What the Edge of a DUF1934 Domain Asks of a Binder

What does the binder have to cover? One exposed strand of the target, rich in acidic and polar side chains, then a greasy hollow beside it and a small helix next to that. The target is a bacterial DUF1934 domain-containing protein, DUF marking a domain of unknown function. Every verdict on binding here is computed from a predicted interface, as are the structures; nothing has been measured.

The target's sequence: MKNNVLISLTSIQWQEDEKNETELLTKARHIRENGWDIISYEDTSATGFEGSVTTIKVDDCRNASITREGTANSVLSLEIGRKHFCQYGTPYGNLQIGVYTHAIENTLAENGRLYLKYTLDLNSSYLSDNEIIMTVQAQN

The starting binder, a minibinder: MRLRIRKELRLSSRYRRLFESGSPKTPLVLKFFPAIGILVADVKLPISNKDLNGRKTKYTLRFLDANGREIEVEYDLEIRREGDLLKLDFDEV

Predicted complex (target, then binder):
């Protein structure tokens, strides 16, 4: 994987009595292909997914996905106005994750930024409200 | 990669009693989201009001990843309290 950008990726998760904010600063690969921006980076032990690659794929304003491939495999599919479901395997059995997307704001070409907002449920029960804020800066 | 995690927890009456008792053998159990994704891990933190000293302390977190593997990560942890909110700042060592 040939990295060409530095990304700052902030993930904010709200639950009942808890708020969690994770900030990642990492080298990544950003390409634009067939109307999609594709950003990928290698996970480390710090994220718990060492040996995996995380890929964020987004069109202009309607669809996005967050995939992880390698030692862990998962797909979150985000689509404005449409709920998606994915299966998430754990040692405790399969979990069904529902994703309801509130916002996809792709301004990567204009100012190097991406904003995603979505709600997750677990087996049809509310899990979290989520925001992702990404900035992309060319290396050199 | 550099990773920083900031967590805010509203202390319920149950957690408040445990936290304020100064009993590190009765850990506070927190949901922990160590990375972008949907994995939630229960993390046991043996902390109390004694850790509200404005200083960072090294702390090793143990949790399970999405594949059921046990992971240990060392963080510099700073704990602050603002009323009913407990604020935890985890910096990767």
């Amino acid at each position: 994987m040939k990295n060409n950008v530095l990304i700052s990726l902030t993930s904010i998760q709200w639950q009942e009595d808890e708020k969690n904010e994770t900030e990642l600063l990492t080298k990544a690969r950003h390409i634009r292909e067939n109307g999609w921006d594709i950003i990928s980076y290698e996970d480390t032990s710090a994220t718990g997914f060492e040996g995996s690659v995380t890929t964020i794929k987004v069109d202009d304003c309607r669809n996005a996905s967050i995939t992880r491939e390698g030692t862990a495999n998962s797909v979150l599919s985000l689509e404005i106005g449409r709920k998606h479901f994915c299966q998430y395997g754990t040692p405790y059995g399969n979990l069904q994750i529902g994703v309801y997307t509130h916002a996809i704001e792709n301004t990567l070409a204009e100012n190097g930024r991406l904003y995603l907002k979505y709600t997750l449920d677990l087996n049809s029960s509310y899990l979290s409200d989520n925001e992702i804020i990404m900035t992309v800066q060319a290396q050199n | 990669m550099r990773l920083r995690i900031r967590k805010e927890l509203r202390l319920s009456s149950r957690y408040r009693r445990l936290f304020e008792s100064g009993s590190p053998k009765t850990p506070l159990v927190l949901k922990f989201f160590p990375a972008i994704g949907i994995l939630v891990a229960d993390v046991k933190l043996p902390i109390s009001n004694k850790d509200l000293n404005g200083r960072k302390t090294k702390y090793t977190l143990r949790f399970l990843d999405a594949n059921g593997r046990e992971i240990e990560v060392e963080y510099d942890l700073e704990i602050r309290r603002e009323g009913d909110l407990l604020k935890l700042d985890f910096d990767e060592v």

How does the starting binder sit there? Its first strand, R2 to R10, pairs backbone to backbone with the target's edge strand, D17 to L25. The binder's M1 and L3 lie over the target's L24 and the helix at S45 to T47. Its loop from A35 to L39 reaches the hollow lined by the target's L9, I66, L76 and Y88. Each step below edits the best design so far, and the edits stay only if the prediction improves.

1. What happens if the first strand takes R6L and E8F, while V73N changes a strand near the target's helix? The trio is predicted to weaken binding severely, and the starting design stays. Before, R6 and E8 pair through their backbones with the target's E21 and K19, and V73 lightly touches S45 and A46. Afterwards the model settles on no reliable arrangement, so there are no new contacts to compare. A likely factor is charge: R6L removes a positive side chain from an acidic stretch of the target.

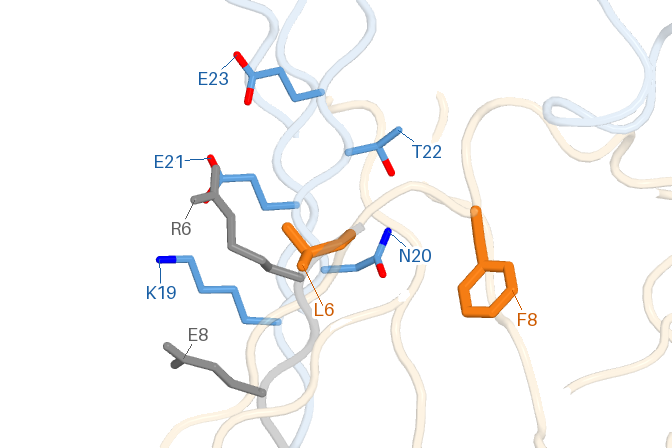
The binder's R6L and E8F near the target's K19, E21 and E23, with old side chains gray, new ones orange and target residues blue; the variant is laid onto the earlier pose. In every panel, a dashed line is a polar contact in that particular model; the text follows the consensus of the predictions, so the two can differ.

2. Can the binder's loop carry more polar side chains, with I36T and G37R, while E8R reverses a charge on the strand? This set underperforms in silico, and all of it is dropped. I36 had covered the target's L9, L24 and I66; T36 keeps only its backbone H-bond to R68. R37 gives up a backbone H-bond to Q13, and its side chain now bonds to the backbone of T47. R8 still pairs with K19, but the whole pose shifts. Threonine is smaller and more polar than isoleucine, which probably suits the hollow less well.

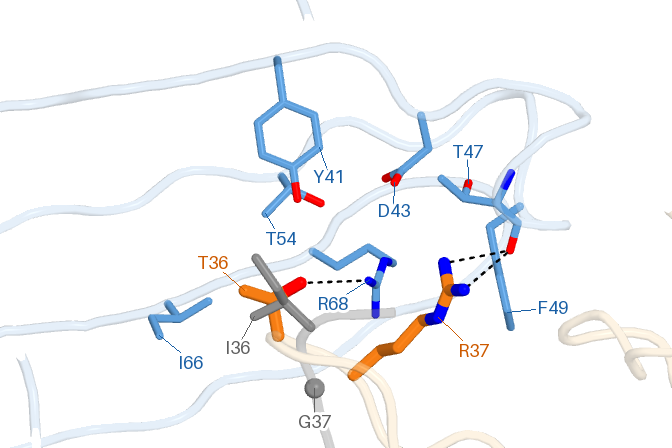
The binder's I36T and G37R, with the target's T47, F49, I66 and R68.

3. What do F32L, on the binder's second strand, and N67Q, in a loop near the target's T71, do together? The pair is predicted to strengthen binding, and both edits are carried forward. F32 has no steady contact, and L32 only grazes N20. The side chain of N67 bonds to the backbone of T71, whereas that of Q67 bonds to the backbone of N73. Glutamine's extra length may help it reach there. K31 also gains contacts with the target's Q15 and E18, so neither edit can claim the gain alone.

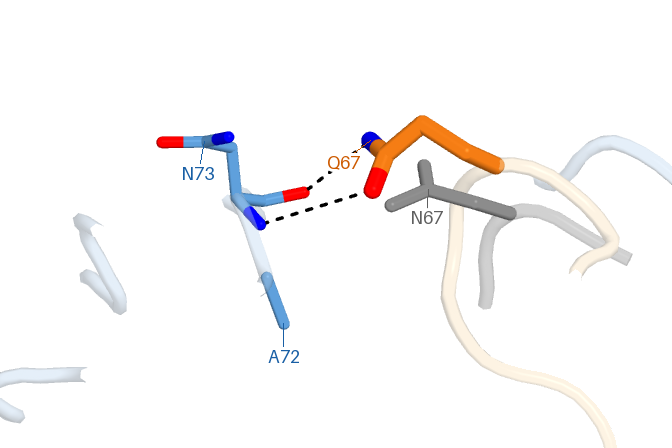
The binder's N67Q beside the target's A72 and N73, with the old binder laid onto the new pose.

4. Would a large aromatic ring serve at L3, by the target's helix, if L3W comes with E8T? In silico this variant falls far short of the best design so far, which stands. W3 keeps the contacts with T22, A46 and T47 and even adds L24. T8 still pairs with K19 through the backbone. The visible losses are at K31, which lets go of the target's Q15, E18 and L127. One plausible cost is that threonine lacks the negative charge that E8 holds near K19.

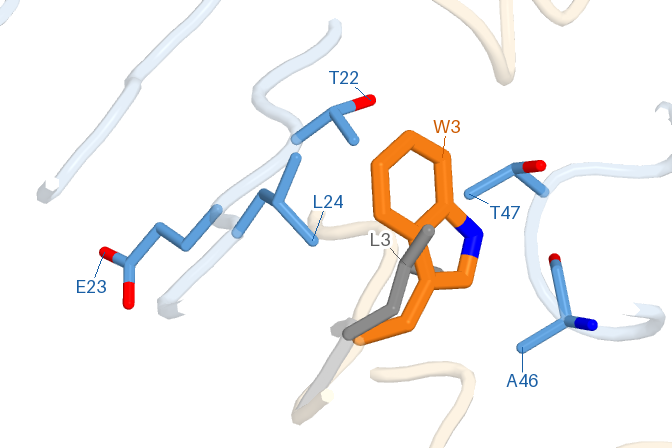
The binder's L3W over the target's T22, L24, A46 and T47.

5. Can methionine stand in twice, as R6M on the strand and L39M in the loop? Binding is predicted to weaken greatly, and the double edit is discarded. R6 had paired with E21 through the backbone and formed a salt bridge with E23. M6 keeps the pairing and lies against both glutamates, but without a charge to offer them, which is the likeliest cost. M39 stays on F49 and loses Y88. Contacts at I5 and K31 go too, so the blame remains shared.

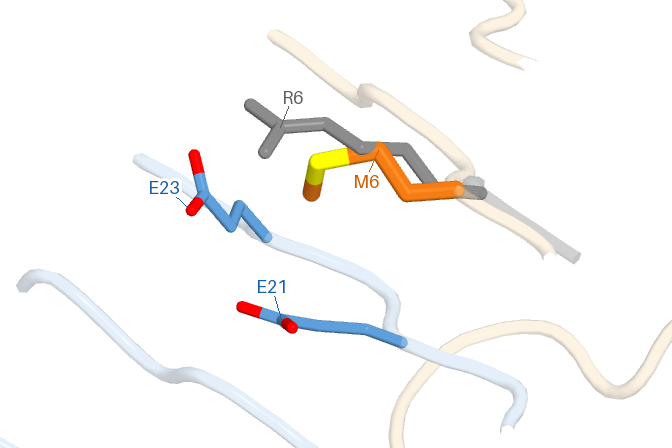
The binder's R6M facing the target's E21 and E23.

6. What if the binder's first residue turns acidic, M1D, while I38F puts a ring in the hollow? The result underperforms by a wide margin in silico, and neither edit is kept. M1 had spread over L24, T26, Y41, D43, T44 and T47; D1 retains only an H-bond to T26. F38 stays on L76, trading Y88 for I66 and S74. Aspartate is small and charged, so it probably makes a poor cover for this patch, which also holds the acidic D43.

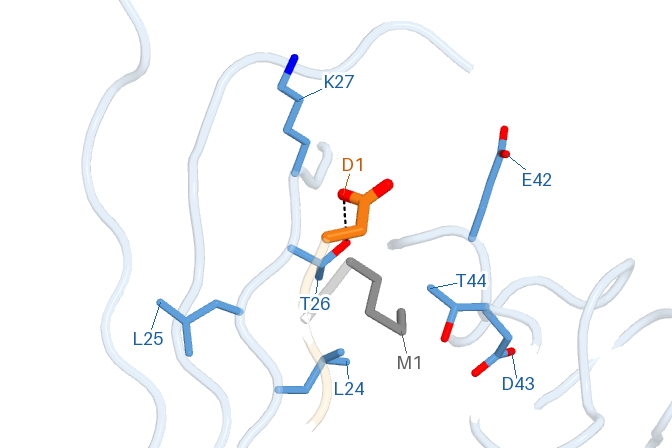
The binder's M1D near the target's L24, T26, D43 and T44.

7. How does the interface respond to R6K on the first strand, with F33Y and P34L further along? This version outperforms the best design so far in silico and takes its place. K6 keeps the backbone pairing with E21 and the positive charge, though the salt bridge with E23 is absent from this model. Y33 still lies on Q13 and now H-bonds to the target's Q15; its hydroxyl, which phenylalanine lacks, plausibly suits this polar strand. L34 settles on T47. K31 loses its contacts, while L39, F63 and D65 reach G48. Which edit matters most is unresolved.

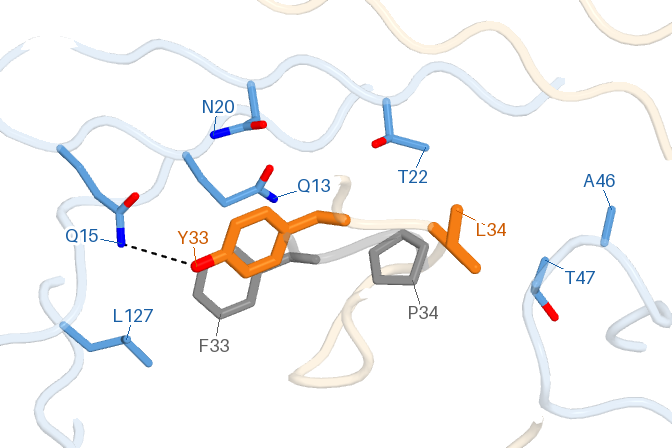
The binder's F33Y and P34L, with the target's Q13, Q15, N20 and T47.

8. Is there room for bigger rings at the start of the strand, with M1F and R4W? The prediction is a drastic weakening, so M1 and R4 return. M1 had covered L24, T26, Y41, T44 and T47, and R4 had paired with E23 through the backbone. The model finds no dependable placement for the variant, so its contacts cannot be read. The loss of R4's positive charge close to E23 may contribute.

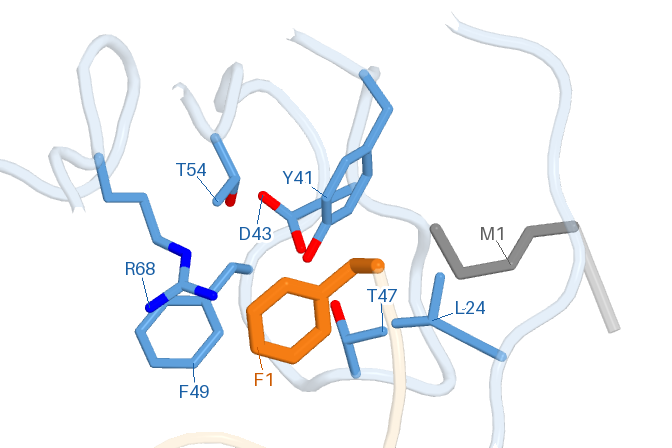
The binder's M1F near the target's L24, Y41 and T47, with the variant laid onto the earlier pose.

9. What follows from K7Y and R10K on the strand together with I36L in the loop? Predicted binding drops steeply, and the best design so far is unchanged. Y7 still touches E18 and N20 and H-bonds to E18, but an uncharged tyrosine cannot keep K7's salt bridge, a probable cost. K10 goes on pairing with D17. L36 leaves the target's L9, I66 and I132, and swaps a backbone H-bond to R68 for one to S11. Y33 and L34 lose contacts as well.

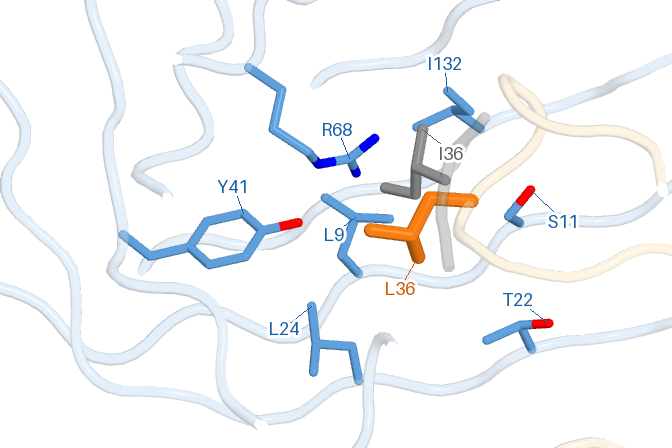
The binder's I36L among the target's L9, S11, R68 and I132.

10. Does a smaller polar residue do the job of R4, if R4N arrives with V73I? This pairing is predicted to weaken binding, and it is set aside. N4 keeps the backbone pairing with E23, and I73 remains on A46 as V73 did. Nearby, L3 loses T47 and K7 loses N20. The contacts explain little, though asparagine does lack arginine's positive charge beside E23.

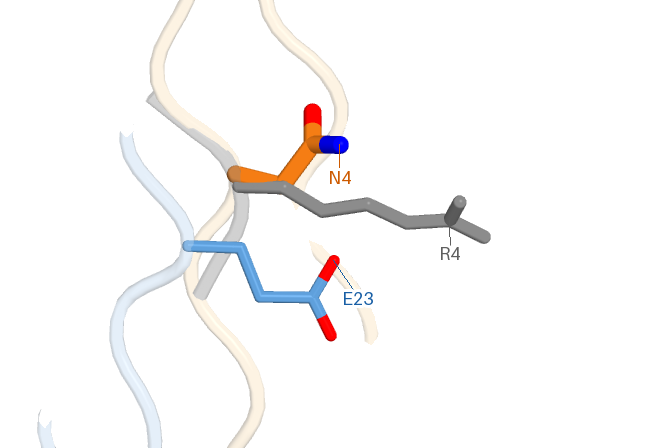
The binder's R4N beside the target's E23.

11. What does shortening bring, with E20D on the binder's helix, Q67S in a loop, and I36L once more? The trio underperforms in silico, so the previous residues remain. Position 20 has no steady contact before or after. L36 keeps I66 but loses L9, I132 and the backbone H-bond to R68. Q67 had rested on T71, which S67 merely grazes, probably because serine is shorter. L3 and K7 lose contacts too, so no single edit explains the drop.

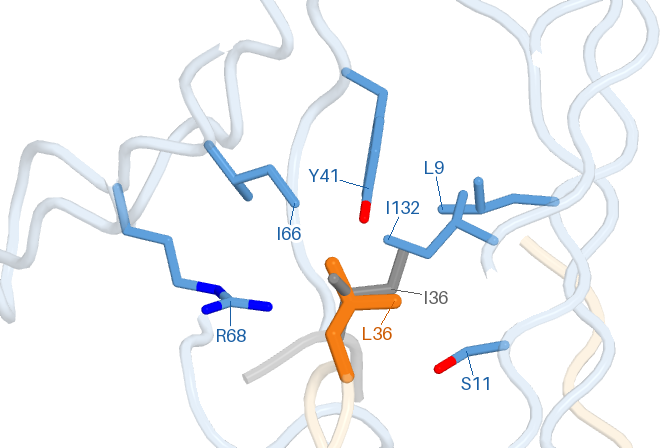
The binder's I36L with the target's L9, I66, R68 and I132.

12. And if I36L comes with only R10K? Binding is again predicted to weaken, and the best design so far holds. K10 has the same charge as R10 and the same backbone pairing with D17. L36, by contrast, loses L9, I66, I132 and the H-bond to R68, and only brushes S11, Q13, L76 and Y118. That makes I36L the likelier culprit, though it is not tested alone.

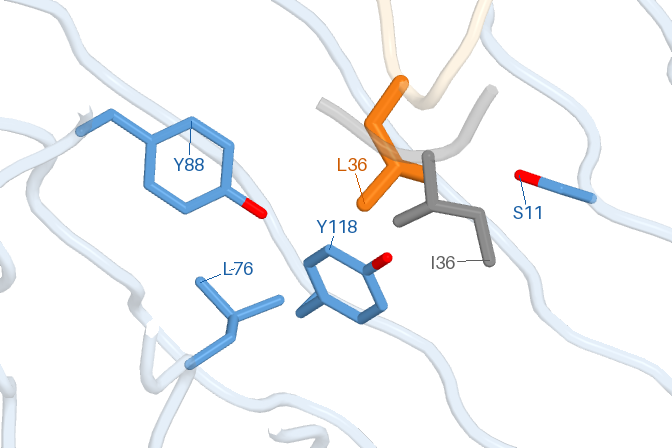
The binder's I36L near the target's S11, L76, Y88 and Y118, with the old binder laid onto the new pose.

13. Can L3 become a ring that forms H-bonds, as L3H, alongside L32Y and Q67N? The computed outcome is much worse, and none of the three survives. H3 does bond to the backbone of A46, but it loses T47. Y32 has no steady contact, and N67 scarcely reaches T71. The pose moves, costing M1 its hold on Y41 and T47 and Y33 its H-bond to the target's Q15. Histidine is more polar than leucine, perhaps a drawback against A46.

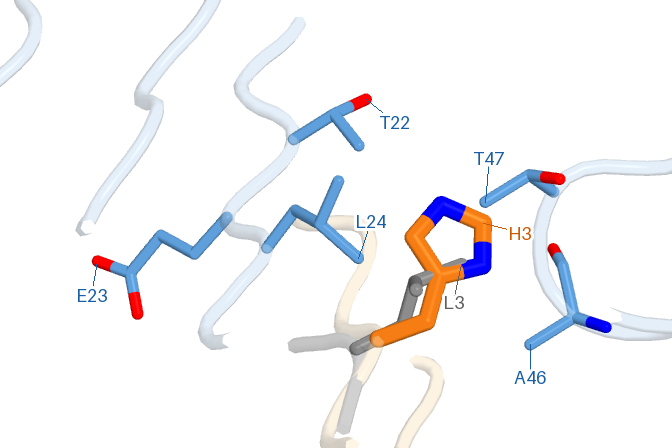
The binder's L3H with the target's L24, A46 and T47.

14. What do I5Y and E8N do to the middle of the strand? They are predicted to weaken binding heavily, and both are rejected. Y5 rests more firmly on T22 than I5 did. N8 keeps its backbone pairing with K19 but no longer lies against it, and it has lost the negative charge that may favor that lysine. Elsewhere, R10 drops its pairing with D17, K7 leaves E18 and F63 leaves G48.

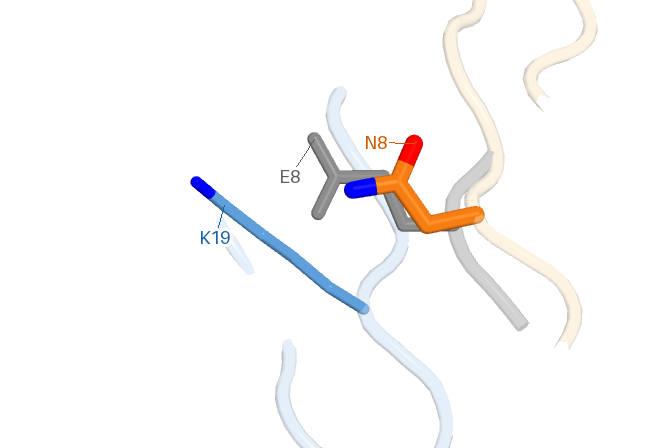
The binder's E8N beside the target's K19.

15. How does an acidic side chain fare by the target's helix, when L3E is joined by G68Q? It fares very poorly in silico, and L3 and G68 are restored. E3 touches T22 and A46 but gives up T47, while Q68 gains a firmer contact with P91. A35 also moves from T47 to T22. Glutamate's charge is probably unwelcome where leucine had offered a greasy surface.

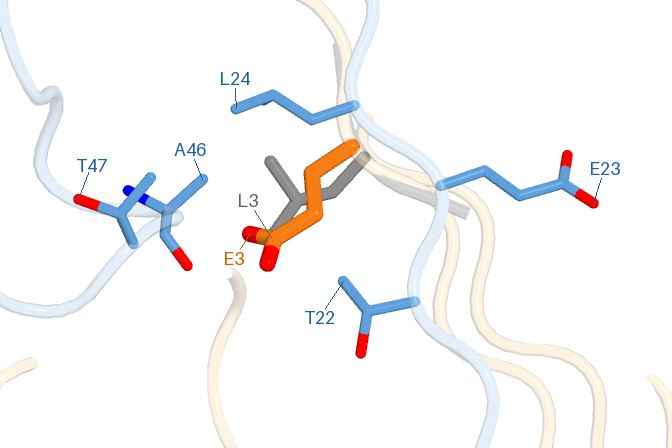
The binder's L3E with the target's T22, L24, A46 and T47.

16. Is there space for extra bulk at L9F, near the end of the strand, and G37A, in the loop? A severe loss of binding is predicted, and the earlier residues stay. The binder's L9 had only grazed D17 and E18, and G37 had grazed Y88. With the edits, no trustworthy pose emerges. Both new side chains are larger, which may matter, but the contacts cannot show it.

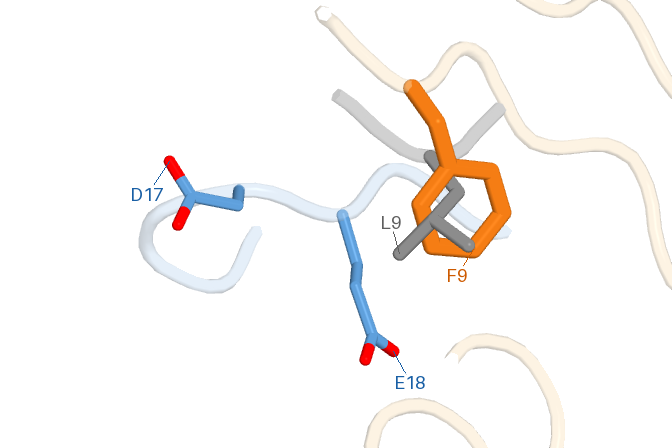
The binder's L9F near the target's D17 and E18, with the variant laid onto the earlier pose.

17. What do Y15Q, on the binder's helix, and A35P, at the mouth of the loop, change? Together they are predicted to strengthen binding, and they become part of the best design so far. Position 15 of the binder has no steady contact either way. A35 had touched only T47; P35 covers T22, L24 and T47, and adds a backbone H-bond to R68. Proline's larger greasy surface is a reasonable explanation, even though L3 and K7 lose some contacts.

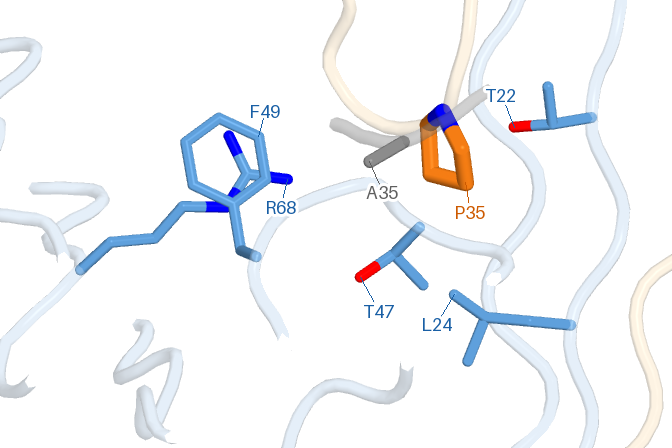
The binder's A35P with the target's T22, L24, T47 and R68.

Which design is the overall best? It is this last one, carrying R6K, Y15Q, F32L, F33Y, P34L, A35P and N67Q, and it is predicted to bind far better than the start.

The final binder: MRLRIKKELRLSSRQRRLFESGSPKTPLVLKLYLPIGILVADVKLPISNKDLNGRKTKYTLRFLDAQGREIEVEYDLEIRREGDLLKLDFDEV

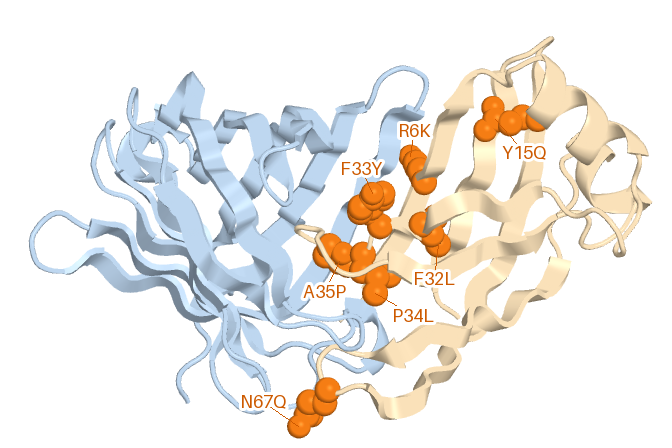
The whole final complex, with the target pale blue, the binder pale orange and the side chains that differ from the start as orange spheres.

So what does this target want from a binder? The predictions favor a first strand that pairs along D17 to L25 and matches its charges: positive at binder positions 4, 6 and 7, facing the target's E18, E21 and E23, and negative at position 8, near K19. Lysine serves at 6, where the uncharged replacements sit in losing sets, as does every replacement of E8. At 1 and 3 they favor the original greasy M1 and L3 over L24 and the helix; acidic residues and larger rings there all belong to weaker variants.

In the loop, proline at 35 and isoleucine at 36 look best suited to the greasy surface, and I36L loses ground in every set that includes it. G37 is best left small. Tyrosine at 33 fits the polar strand, and glutamine at 67 does better than shorter side chains. What should be avoided is stripping charge from the strand, or putting polar groups into the hollow. Since the edits always came in groups, each of these lessons is a strong hint rather than a proof.